# A minibinder's sheet against a DUF1330 protein

The starting design was an 82-residue minibinder that laid its β-sheet across a largely helical surface of a DUF1330 domain-containing protein from Alphaproteobacteria. All structures and binding outcomes here were computed, and none is an experimental finding.

Target sequence: MPKGYWVSAHRNLPDTDKYEAYAKLAVPAIEKNGGRFLVRSVTETAVENGLTGFRTVVIEFNSYEQAVAAYHSESYQNAVKELGGTQDRDFRIIEGN

Starting binder: NKFYLTRLSSNIYVLKAYDEEKGSFPDEVFVGRRRGNYITFFVFIDGKEYTKEYKLKSPDSDDEEEILEAFKEFIEEVEKLQ

The predicted pose of the binder on its target:
């Protein structure tokens, strides 16, 4: 069964306190929903139109459907509320090979 | 319970069951993925995955009521397995 992925390239630095509050809720929500962090770091190298200095996050799920469900879960959406709409993320939910 | 269906794309649906007694949604979210005349529902609960495929009568936009009826059937089957 192909895996599912969150691929999120940040385009800004959110408010530090809001991001910390978000992450405190988001990490447990992601893990509860079967997510595994493969990448979570600041991008140091970008080519073409990519951006450096912001986070890139890649999270693996056992299926595409699980990745979609995890994003829409109440626990993850409660975490998103802590960002207050201040985030700018190129956030994709995609099926692997 | 009240049921909410959101279409994310041509073949992907997010479905939620509002618990009227608690006045809230449970954490679990259902996903419907359509392939031709079939829709497969999925939910992840307490570390376990539940999934089942249903045959639809029509591939067009008039099928949203049919999708919701199949979803209600799926919810009942998942509840029996818990």

The binder's L8, V14 and V29 surrounded target H72, while I12 met target Y64 and V31 covered target E65, V68 and A69. Binder F42 and F44 lay against target Q66 and its neighbors, and F25 against target E74. Salt bridges joined binder K16 to target E74, binder D27 to target K32, and binder R33 to target E65 and E95.

## An outer loop and the sheet face

Grafting D62V onto the starting binder improved its predicted grip. Neither side chain at this loop position made lasting contact with the target. Binder R35 gained a salt bridge to target E65, so the benefit may have been indirect. This became the working design, the best so far and the base for further substitutions.

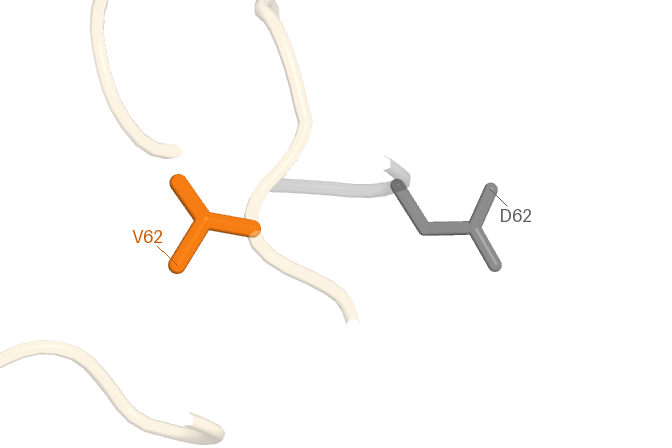
D62V, with the old binder laid onto the new pose and no target residue close enough to draw; close-ups show old side chains in gray, new ones in orange and target residues in blue. Throughout, dashed lines are the polar contacts of just the one model drawn; the text goes by what most predictions agree on, which may be fewer bonds.

With V14I, F25S, R33Q and R35L in place, the binder was predicted to fall far short of the working design, and it could not be placed reliably on the target. Losing both arginines that paired with target E65, plus the ring against target E74, could explain this, though no single substitution could be blamed.

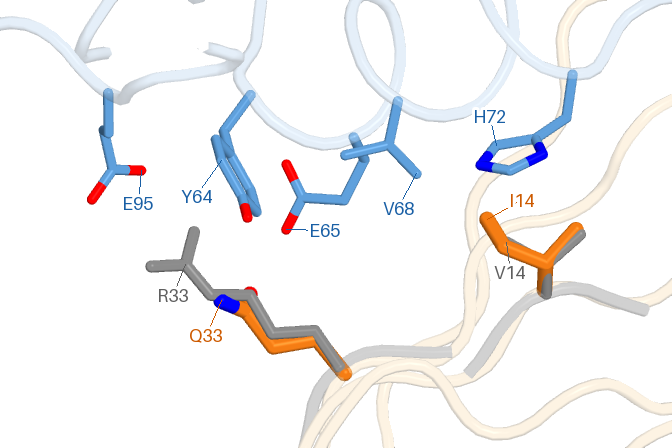
R33Q and V14I laid onto the earlier pose, near target Y64, E65, H72 and E95.

## Around target H72 and Y64

In the V14Q variant, the modelled interaction was weakened. On the binder's second strand, glutamine still touched target H72, as valine had, and added a hydrogen bond to it. That bond may not have repaid the cost of taking an amide out of water.

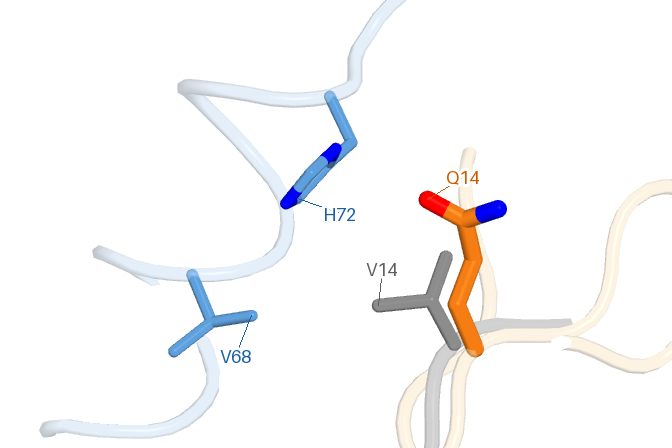
V14Q beside target V68 and H72.

For V14I alone, the predicted verdict was a gain. Isoleucine kept valine's contact with target H72 and its strand-friendly β-branching, and the extra carbon probably filled the space better. V14I joined the working design.

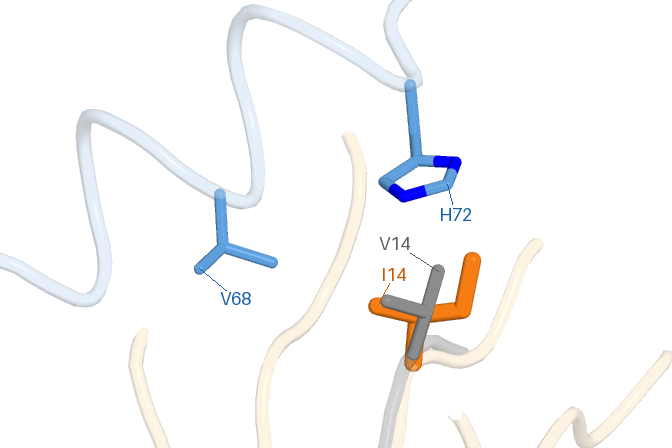
V14I beside target V68 and H72.

The L8Q variant was expected to lose affinity. On the binder's first strand, it traded leucine's nonpolar contact with target H72 for a hydrogen bond. As at position 14, the histidine seemed better served by hydrocarbon cover.

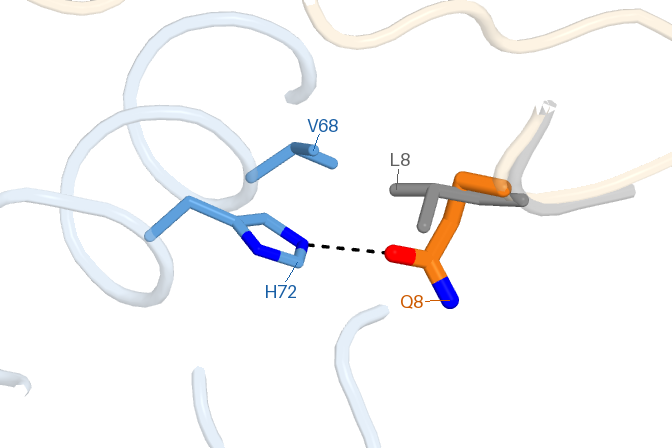
L8Q near target V68 and H72.

Adding I12M to the working design greatly loosened its predicted grip. Methionine on the second strand still reached target Y64, but binder K16 lost its packing against target H72 and its hydrogen bond to that residue's backbone. The flexible, unbranched chain may have seated the strand differently.

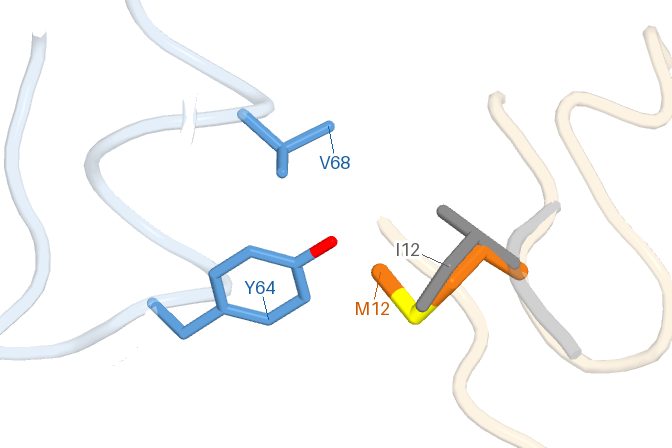
I12M beside target Y64 and V68.

## The D27 loop and its neighbors

With K16R, F25L, P26I and D27L together, the binder was predicted to underperform the working design badly, and no trustworthy bound arrangement emerged. Binder K16 had held target H72 and E74, while F25 and, marginally, P26 had touched E74. In the binder's loop, D27 had paired with target K32 and hydrogen-bonded to target N33, E74 and S75. Leucine's side chain can do neither, making D27L a plausible but unisolated cause.

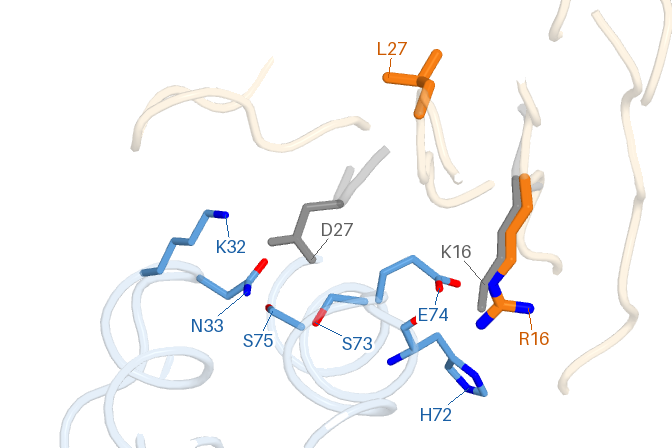
D27L and K16R laid onto the earlier pose, near target K32, H72, E74 and S75.

In the V29Q variant, the computed interaction was much weaker. Glutamine kept this loop position's contacts with target A69 and H72 and extended to S73, but binder K16 again lost its hold on H72. A longer, polar side chain may have crowded a spot that suited valine.

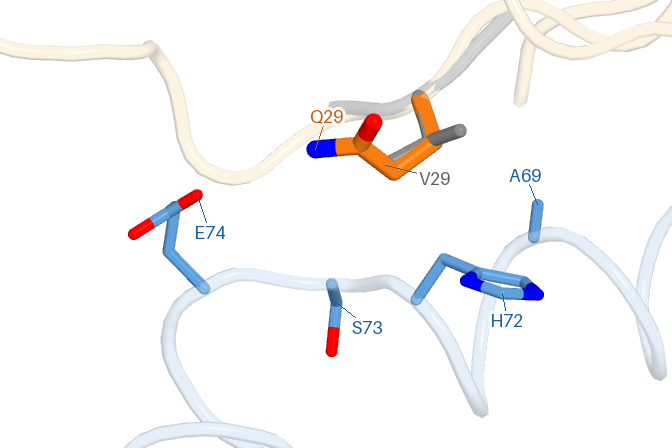
V29Q among target A69, H72, S73 and E74.

The combination of I12L, P26L, T40K and L68F came out as a predicted gain. Binder L12 touched target V68 as well as Y64, and D27 settled against target S75. Position 26 still only grazed target E74, while strand position 40 and helix position 68 of the binder had no persistent target contact before or after. Binder K16 lost its packing with target H72, and R35 its bridge to target E65. Leucine's wider reach may have helped, but the credit belonged to the group, and all four were carried forward.

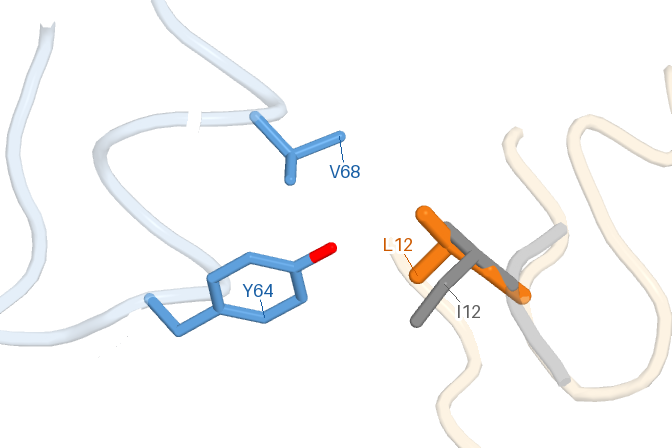
I12L against target Y64 and V68.

A variant carrying K16Y, L26S, D27I and E49A was expected to lose much of its affinity. The pose shifted, and binder F25 came off target E74. The new tyrosine touched and hydrogen-bonded to target H72, but I27 merely brushed target E74, giving up aspartate's links to K32, E74 and S75. Binder position 26 stayed marginal, and position 49 lost faint contacts with target M1 and S63. The missing aspartate was again a likely contributor.

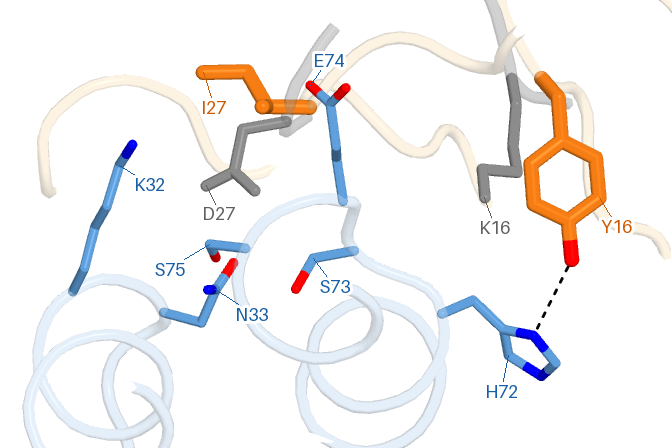
D27I and K16Y near target K32, H72, E74 and S75.

## The rim and the acidic patch

Introducing S61E left the working design's predicted grip about the same. Neither serine nor glutamate in this binder loop engaged the target, and the substitution was not kept.

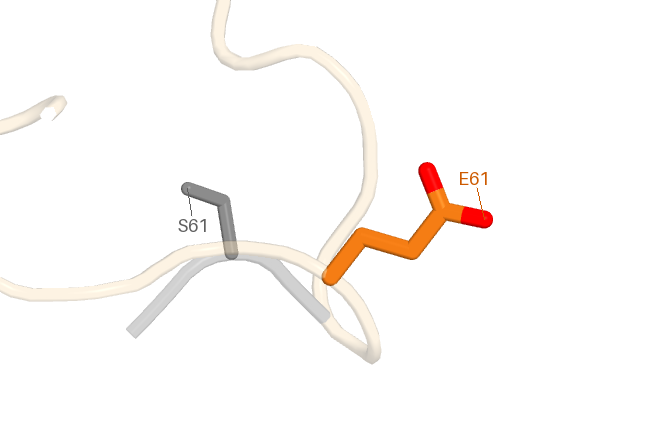
S61E, with no target residue near enough to draw.

With L26M and R33F, the binder fell far below the working design in the prediction. Position 26 remained at the fringe of target E74. On the fourth strand, F33 kept arginine's contact with target Y64 but lost the packing with E65 and the salt bridges to E65 and E95, which suggested that charge mattered here. Binder D27 also lost its close fit against target S75.

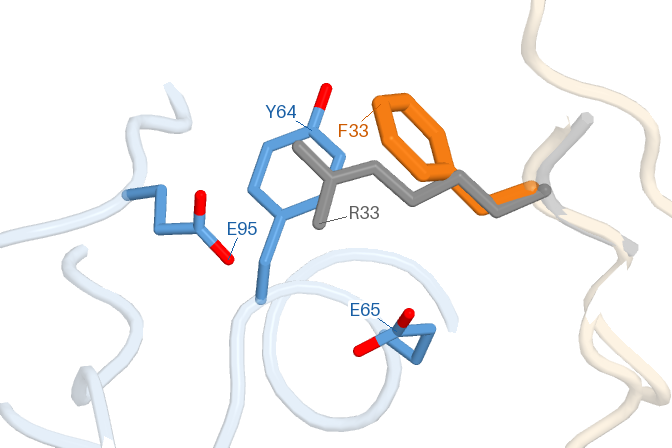
R33F near target Y64, E65 and E95.

In the variant combining I14M, F25P, L26N and R33M, the modelled interaction was sharply weakened. Binder M14 still met target H72, P25 met target E74, and N26 skimmed it. M33 preserved the packing against target Y64 and E65 but could form no salt bridges, again pointing tentatively to charge. Binder D27 also fitted less closely against target S75.

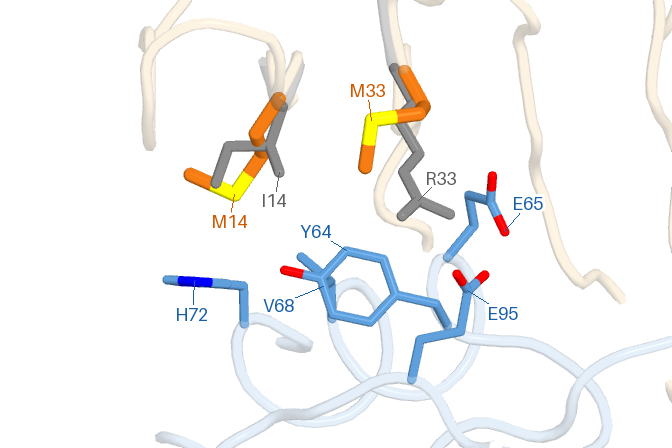
R33M and I14M near target Y64, E65, H72 and E95.

For R35K, the computed verdict was neutral. Binder R35, on the fourth strand, had by now paired with target E95, whereas lysine found no regular partner. That bridge appeared dispensable, but the working design kept its arginine.

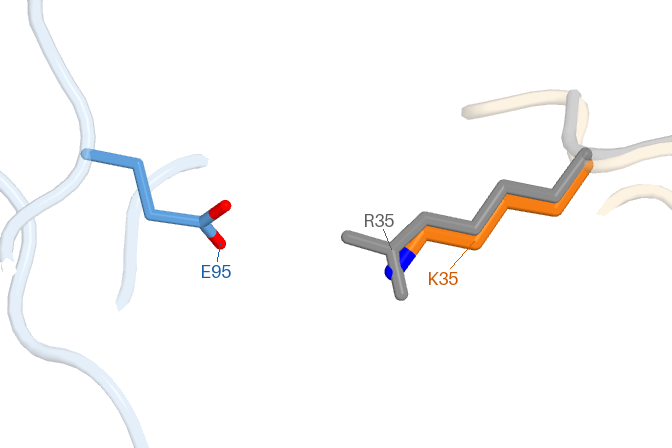
R35K near target E95.

The variant with E49A and K52L was predicted to gain affinity. Both sat on the binder's sixth strand: alanine gave up glutamate's faint contacts with target M1 and S63, and position 52 stayed clear of the target. Binder K40 now lay against target E65 and formed a salt bridge with it, a possible indirect source of the gain. Both substitutions were kept.

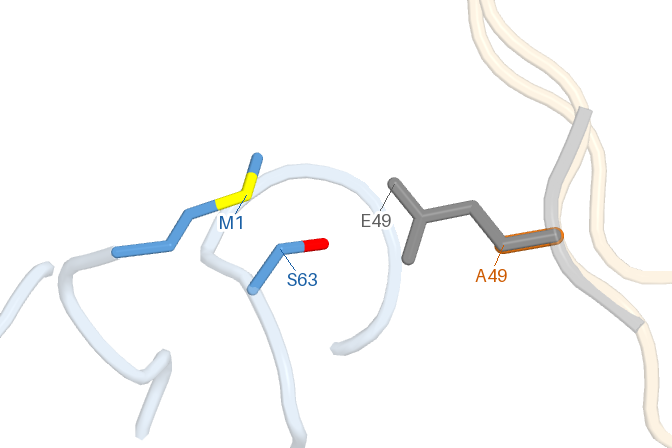
E49A near target M1 and S63.

Grafting I14L and F44L onto the working design loosened its predicted grip severely. Binder L14 still touched target H72, but L44, on the fifth strand, reached only target N33, where phenylalanine had also covered G34 and Q66. Binder K16 lost its bond to the target H72 backbone, R35 its bridge to target E95, and K40 its packing with target E65. The smaller side chain at 44, the altered branching at 14, or both could have been responsible.

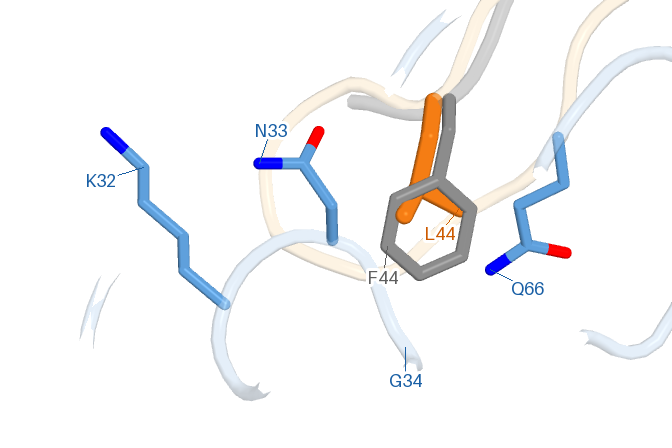
F44L near target K32, N33, G34 and Q66.

## The whole interface

The best design carried I12L, V14I, P26L, T40K, E49A, K52L, D62V and L68F. It was predicted to bind far better than the start, with a confidently modelled interface.

Final binder: NKFYLTRLSSNLYILKAYDEEKGSFLDEVFVGRRRGNYIKFFVFIDGKAYTLEYKLKSPDSVDEEEIFEAFKEFIEEVEKLQ

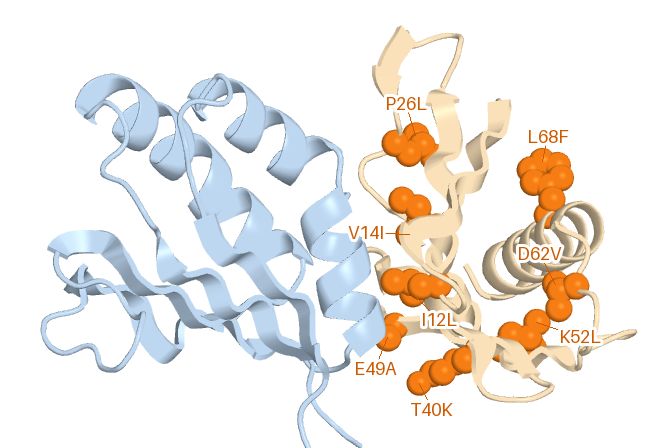
The final complex, with the target in pale blue, the binder in pale orange and side chains that differ from the start as orange spheres.

The predictions favored branched hydrocarbon side chains around target H72, Y64 and V68: the binder's L8, L12, I14 and V29. They disfavored glutamine at 8, 14 or 29, even where it added a hydrogen bond, and methionine at 12. Binder V31 and F42 also covered the helix, though neither was varied.

Around that center, the favored designs kept binder K16 bonded to the target H72 backbone, D27 engaging target K32 and S75, and R33 and K40 offering positive charge to target E65, with R33 also reaching E95. They retained the aromatic F25 against target E74 and F44 over target N33, G34 and Q66. Uncharged replacements at 27 or 33 and smaller side chains at 25 or 44 looked best avoided, although these were only ever tried alongside other substitutions.